The binder covers a surface of a bacterial cytoplasmic protein where strands and short stretches of helix meet several loops, one of them rich in glycine. The site mixes nonpolar side chains with charged ones and with exposed backbone.

Target sequence: MTIYIALLRGINVGGKNIIKMANLRQALESIGLCGVKTYIQSGNVLFKSNEEEEVLRKKIENQIEDVFGFSVKVVLRRAQDLEMIIENCPFSKEAISEAEASSKVESLYVSLLTHAPSEEKIECLNDYRNENDDYIIKGREVFLLFRNSIRNSKLANNLHRLDVPYTVRNWKTINKLMLLAKDMEK

The starting design is a helical minibinder of 64 residues: GISMLTLELALERIENLMEEEPDGKPTREQPSSVLQKQFGYSEKETKDLMENLPEIKKYVELIQ

A model of the two together, with the target as the first chain:
């Protein structure tokens, strides 16, 4: 069985789209996902399955809408994909440390996309790069480095222009999910 | 106004901190500090968020 991580977008934010993690685990177990585990209220779900990514994504999205009554976009990664995301981070440790020391905020984020964006859509983001907001796109990942607070970042506010469903997580969450996925292999 | 993405990421950071104290000691970084110092919310915005969002209010109560 393959270990998958499902990342939900926009749940439990602003008093809207409320999903209790116990109810989410129960709902996903009921459609046959194995060993369901969640991490924090942003909806990071680890599980085992033999099904393919696109089938799983649609099953999960459909189940969430059926049980909770609203639509949620879901991004899936395999544990090995997540490992490669961590290994292939294009920002140097020095750049990350400098950004975090200067900004005093979490500076490194990943936008995880359902599909690789087109070159045309990638070009639409160039206008939002500046000395404080940088990004590098690798396949289905947008690595984001913010040297200041992400609040009011034009880059962050325009990620939707890639025109592909996505979720964003901080680097700490990405690494934690990898550790939890490794624990599931045991 | 308050970007939903920014708020989502602030809540993620608050939860990372709450989940990282395995020895039973409470984190010393407060949700208000995360909002103001890390995500740039004003003091007034921070107070409004902490009073009105159940997802933050839960962690405020745990710290006190």
């Amino acid at each position: 069985m393959t270990i998958y991580i499902a990342l939900l977008r926009g749940i439990n934010v602003g008093g809207k789209n409320i999903i209790k993690m116990a109810n989410l685990r129960q709902a996903l177990e009921s459609i046959g996902l194995c060993g369901v585990k969640t991490y924090i209220q942003s909806g990071n779900v680890l599980f085992k399955s033999n099904e393919e990514e696109e089938v799983l994504r649609k099953k999960i999205e459909n189940q969430i809408e059926d049980v909770f009554g609203f639509s949620v976009k879901v991004v899936l990664r395999r544990a090995q994909d997540l490992e490669m995301i961590i290994e292939n981070c294009p920002f140097s440790k020095e750049a990350i440390s400098e950004a975090e020391a200067s900004s005093k905020v979490e500076s490194l984020y990943v936008s995880l996309l359902t599909h690789a964006p087109s070159e045309e859509k990638i070009e639409c983001l160039n206008d939002y790069r500046n000395e404080n907001d940088d990004y590098i796109i690798k396949g289905r990942e947008v690595f984001l480095l913010f040297r200041n607070s992400i609040r009011n970042s034009k880059l962050a506010n325009n990620l939707h222009r890639l025109d592909v469903p996505y979720t964003v997580r901080n680097w700490k969450t990405i690494n934690k999910l990898m550790l939890l996925a490794k624990d599931m292999e045991k | 106004g308050i970007s939903m993405l920014t708020l989502e990421l602030a809540l993620e950071r608050i939860e990372n901190l709450m989940e990282e104290e395995p020895d039973g000691k409470p984190t010393r970084e407060q949700p208000s500090s995360v909002l103001q110092k890390q995500f740039g919310y004003s003091e007034k915005e921070t107070k409004d968020l902490m009073e009105n969002l159940p997802e933050i209010k839960k962690y405020v109560e745990l710290i006190q």

All structures and outcomes here are computed predictions, and real binding may differ.

At the start, the binder's first helix makes most of the contacts, reaching from target Val13 and Ala156 to Tyr39 and Lys172. The end of its second helix and the following loop meet target Ser149, Ile150 and Arg151, while its fourth helix touches the glycine-rich loop. Each variant is built on the current lead and compared with it.

The first variant pairs L17I with E21N and scores above the starting design. Neither binder position, in the first helix and the loop after it, keeps a contact with the target before or after. Binder Glu19 gains packing against target Ile40, and binder Glu20 loses packing against Lys172, but these shifts do not clearly explain the gain. Both replacements are carried forward.

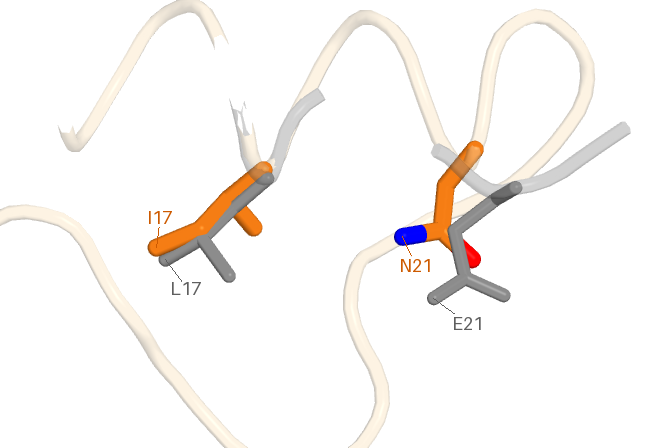
L17I and E21N, with old side chains in gray and new ones in orange; target residues, blue in close-ups, are too distant to appear here. Only one of the repeated predictions is pictured each time, with dashes for its possible hydrogen bonds; the text counts only contacts that most of the models share.

With E55D, predicted binding is far weaker. In the current lead, Glu55 on the fourth helix rests against target Val13 and hydrogen-bonds to the backbone of Gly14 and Gly15. Aspartate keeps the charge with a shorter reach, but the variant cannot be placed reliably on the target, so the cause is uncertain.

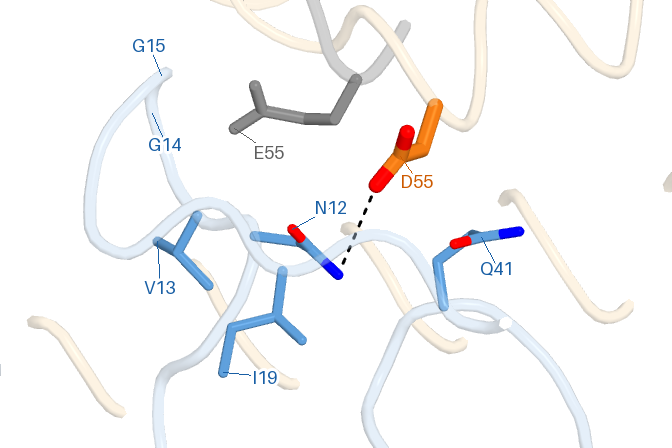
E55D beside target Asn12, Val13, Gly14 and Gly15.

E20V together with E55V scores far below the current lead. Valine can make neither the salt bridge from binder Glu20 to target Lys172 nor the side-chain hydrogen bonds from Glu55 to the glycine-rich loop. No dependable complex emerges, and the effects of the two replacements cannot be separated.

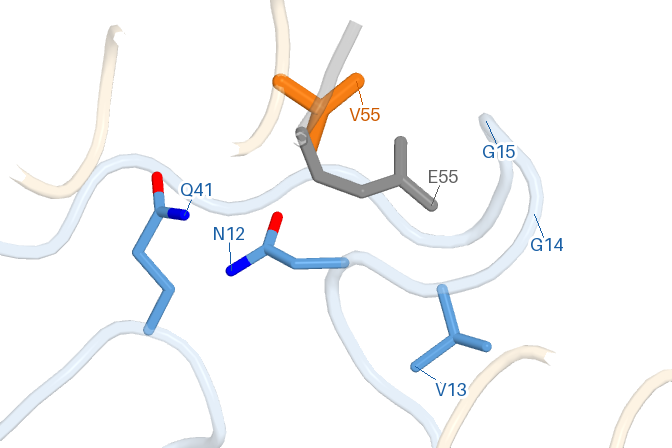
E55V laid onto the lead's pose, near target Val13, Gly14, Gly15 and Gln41.

The K58L variant is predicted to bind much worse. Lys58, on the binder's fourth helix, donates a hydrogen bond to target Gln41, which leucine cannot do. That loss may contribute, though the variant's position on the target is too uncertain to confirm it.

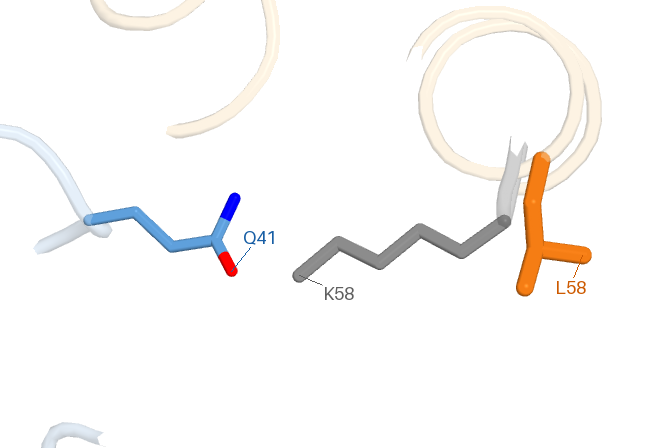
K58L laid onto the lead's pose, next to target Gln41.

T6I leaves predicted binding about the same. Thr6 on the first helix lies against target Arg151, and isoleucine extends that contact to Ile150. Nearby, binder Ser3 gains a hydrogen bond to target Asn157 while binder Leu5 loses touch with Ala156, so gains and losses may cancel. Thr6 stays.

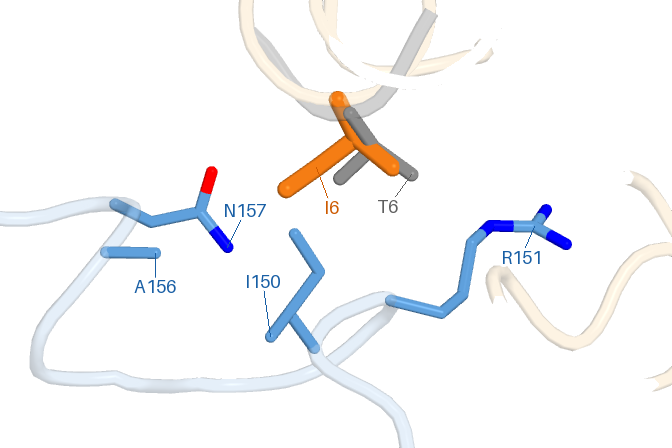
T6I with target Ile150, Arg151, Ala156 and Asn157.

Combining I2L and E55P gives a variant that scores level with the current lead. Binder Ile2, in the N-terminal loop, only grazes target Arg151, and leucine has no lasting contact. Proline gives up the hold of Glu55 on the glycine-rich loop, while binder Gln38 gains hydrogen bonds to target Tyr109 and the Glu106 backbone. The Glu55 contacts therefore seem dispensable, at least when others form. Neither replacement is kept.

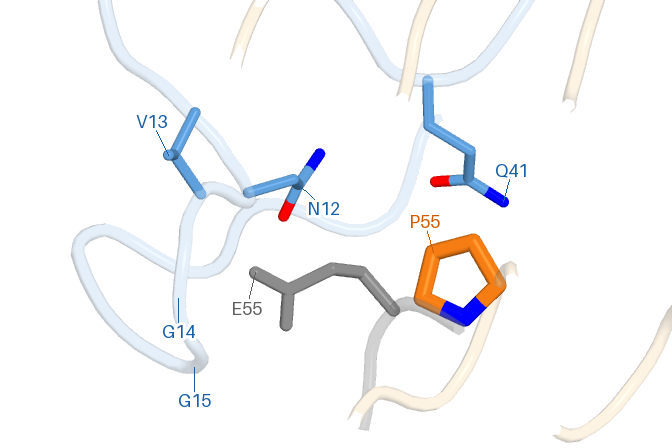
E55P beside target Asn12, Val13, Gly14 and Gly15.

Predicted binding is much weaker for N16H with Y59R. Asn16 on the first helix hydrogen-bonds to target Tyr39, Asn170 and Thr173, whereas Tyr59 on the fourth just brushes Gln41. A bulkier histidine may fit that polar network poorly, but the variant has no trustworthy placement and either replacement could be responsible.

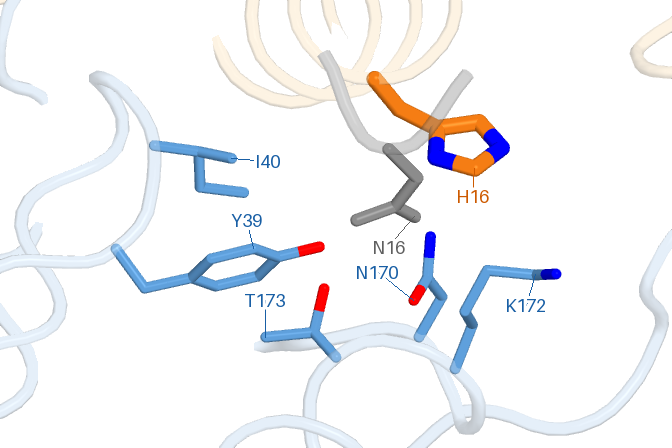
N16H laid onto the lead's pose, among target Tyr39, Asn170, Lys172 and Thr173.

P31I is predicted to bind better and joins the current lead. Neither proline nor isoleucine at this position in the second helix makes a persistent target contact. Isoleucine restores the backbone NH that proline lacks, so the benefit may come through the shape or stability of the helix. New hydrogen bonds appear elsewhere, from binder Gln38 to target Tyr109 and from binder Glu55 to the Val13 backbone.

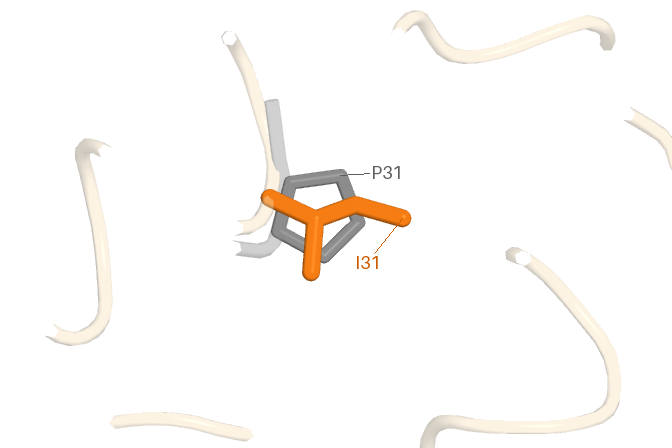
P31I, with no target residue near enough to be drawn.

T6W makes little difference to predicted binding and is set aside. Tryptophan lies against target Arg151 as threonine does. The backbone of binder Phe39 gains a hydrogen bond to that arginine, while binder Glu45 loses its salt bridge to it. As with T6I, the position appears to accept extra bulk without rewarding it.

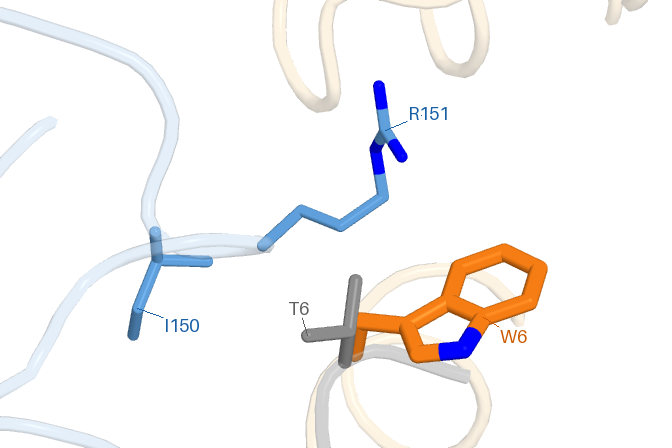
T6W beside target Ile150 and Arg151.

The N16M variant scores below the current lead. Methionine still touches target Tyr39, Lys172 and Thr173, but the asparagine's hydrogen bonds to Tyr39, Asn170 and Thr173 are gone. This cluster of hydroxyl and amide groups seems to prefer a compact polar partner, a reading that also fits the variant containing N16H.

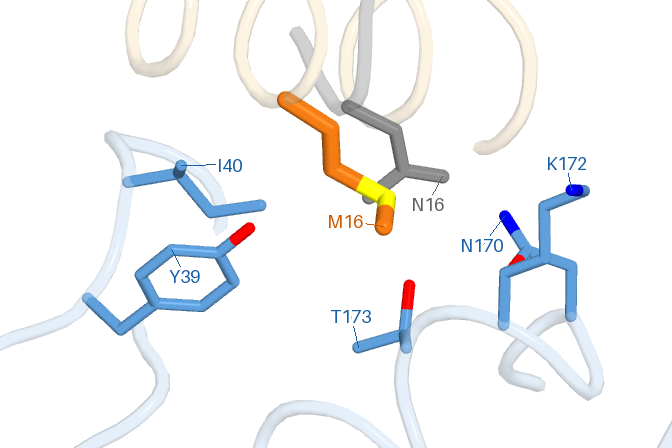
N16M among target Tyr39, Asn170, Lys172 and Thr173.

F39D makes predicted binding far weaker. Phe39, at the end of the binder's second helix, packs against target Ile150. Aspartate keeps the backbone hydrogen bond to target Ser149 and adds a bond to Tyr109, but it loses the nonpolar contact and brings a negative charge close to Glu106. Lost packing and charge repulsion probably outweigh the new bond.

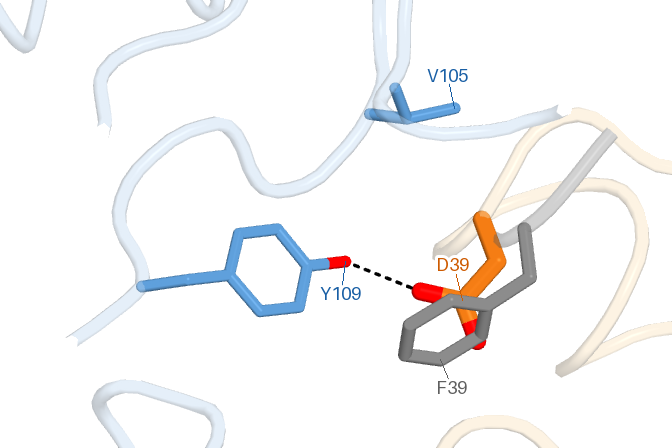
F39D near target Val105 and Tyr109, with the old binder laid onto the new pose.

With I2D, the design scores about the same. In the current lead Ile2 touches target Asn157, while aspartate finds no regular partner. Along with the variant containing I2L, this suggests that the position contributes little. Ile2 is retained.

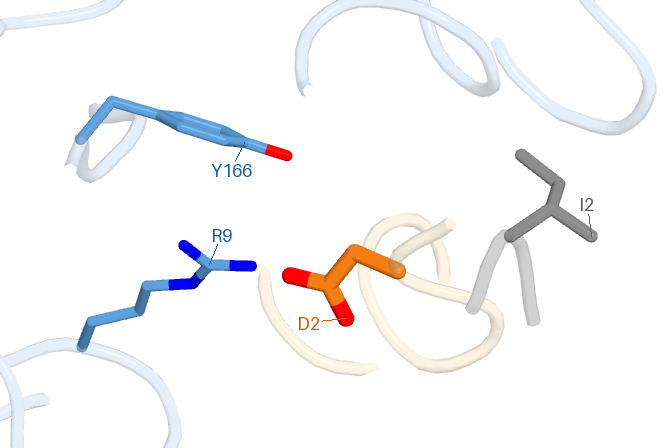
I2D with target Arg9 and Tyr166, the old binder laid onto the new pose.

E55D, now made on the lead containing Ile31, gives stronger predicted binding and is carried forward. Asp55 keeps the contact with target Val13 and the hydrogen bond to the Gly14 backbone, but drops the glutamate's bonds to Val13 and Gly15. At target Arg151, a backbone hydrogen bond from binder Phe39 appears and the salt bridge from binder Glu45 disappears. These contacts do not readily explain the gain. The earlier E55D variant differs only in having Pro31, so the predicted effect appears to depend on the rest of the binder.

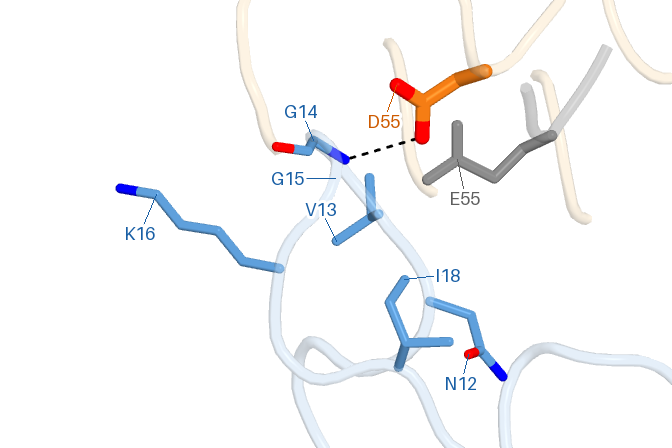
E55D beside target Asn12, Val13, Gly14, Gly15 and Lys16.

Predicted binding is essentially unchanged by M4L, which is not kept. Met4, at the start of the first helix, touches target Val13 and Gly14, while leucine reaches only Val13. A nonpolar contact with the valine may be all this position needs.

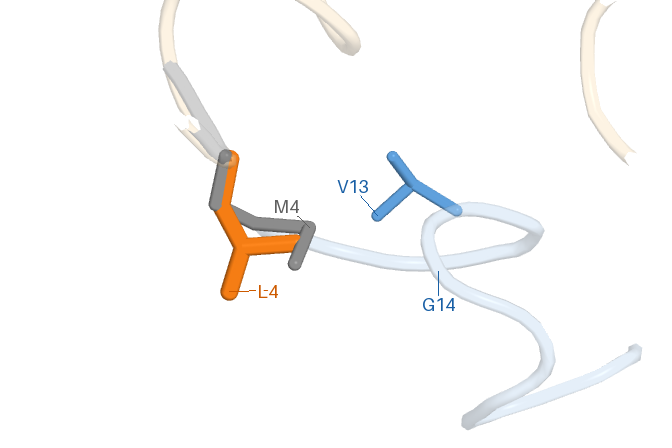
M4L next to target Val13 and Gly14.

The pair L5T and E20W scores far below the current lead. Binder Leu5 sits against target Ala156 and Val168, whereas the smaller, more polar threonine hardly reaches Ala156. At the other end of the first helix, tryptophan leans on target Lys172 but cannot form the salt bridge that Glu20 makes. Either loss could matter.

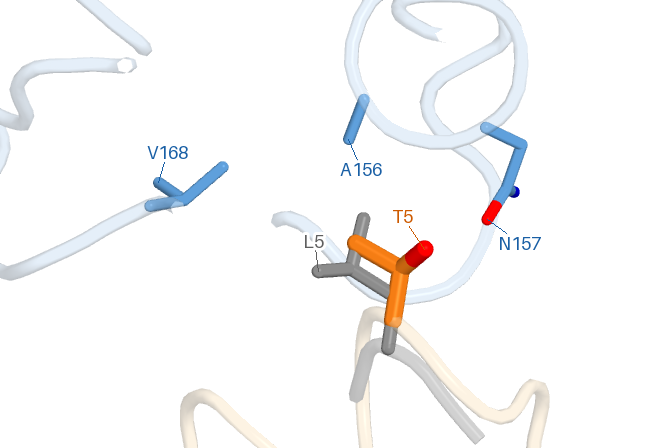
L5T with target Ala156, Asn157 and Val168.

A variant carrying L9K and R13W is predicted to bind much worse. On the first helix, Leu9 nestles among target Tyr109, Ile150 and Val168, and Arg13 forms a salt bridge with target Glu106. The replacements would put a charge in a nonpolar patch and remove an ion pair. With no reliable arrangement of the complex, both explanations remain inferences.

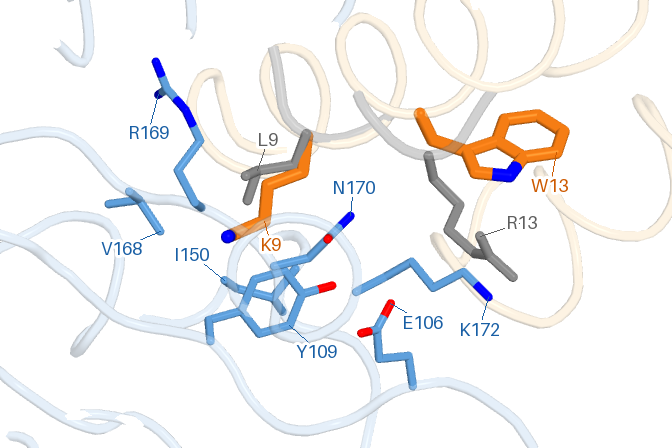
L9K and R13W laid onto the lead's pose, near target Glu106, Tyr109, Ile150 and Val168.

The best design overall carries L17I, E21N, P31I and E55D. It scores far above the start, and its interface is predicted with confidence.

Final sequence: GISMLTLELALERIENIMEENPDGKPTREQISSVLQKQFGYSEKETKDLMENLPDIKKYVELIQ

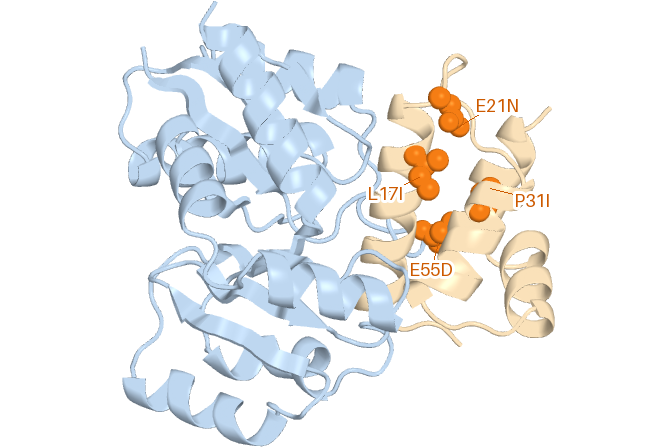
The final complex, with the target in pale blue, the binder in pale orange and side chains that differ from the start as orange spheres.

The predictions favor a first helix that is nonpolar at one end and polar at the other. Binder Leu5 and Leu9, with Phe39 from the second helix, cover the patch formed by target Tyr109, Ile150, Ala156 and Val168, while methionine or leucine at position 4 meets Val13. Binder Glu12 and Asn16 hydrogen-bond to target Asn170 and Thr173, and binder Arg13 and Glu20 complement target Glu106 and Lys172, respectively. Single replacements give the clearest support for keeping a large nonpolar residue at 39, a small amide at 16 and lysine at 58.

Away from the interface, isoleucine is favored over proline at binder position 31, and aspartate at 55 is favored against the glycine-rich loop only once Ile31 is present. Positions 2, 4 and 6 tolerate the replacements tried without gaining from them. The predictions argue against an acid near target Glu106, against trading the hydrogen bonds of Asn16 for packing and, less certainly, against polar or charged residues at binder positions 5 and 9.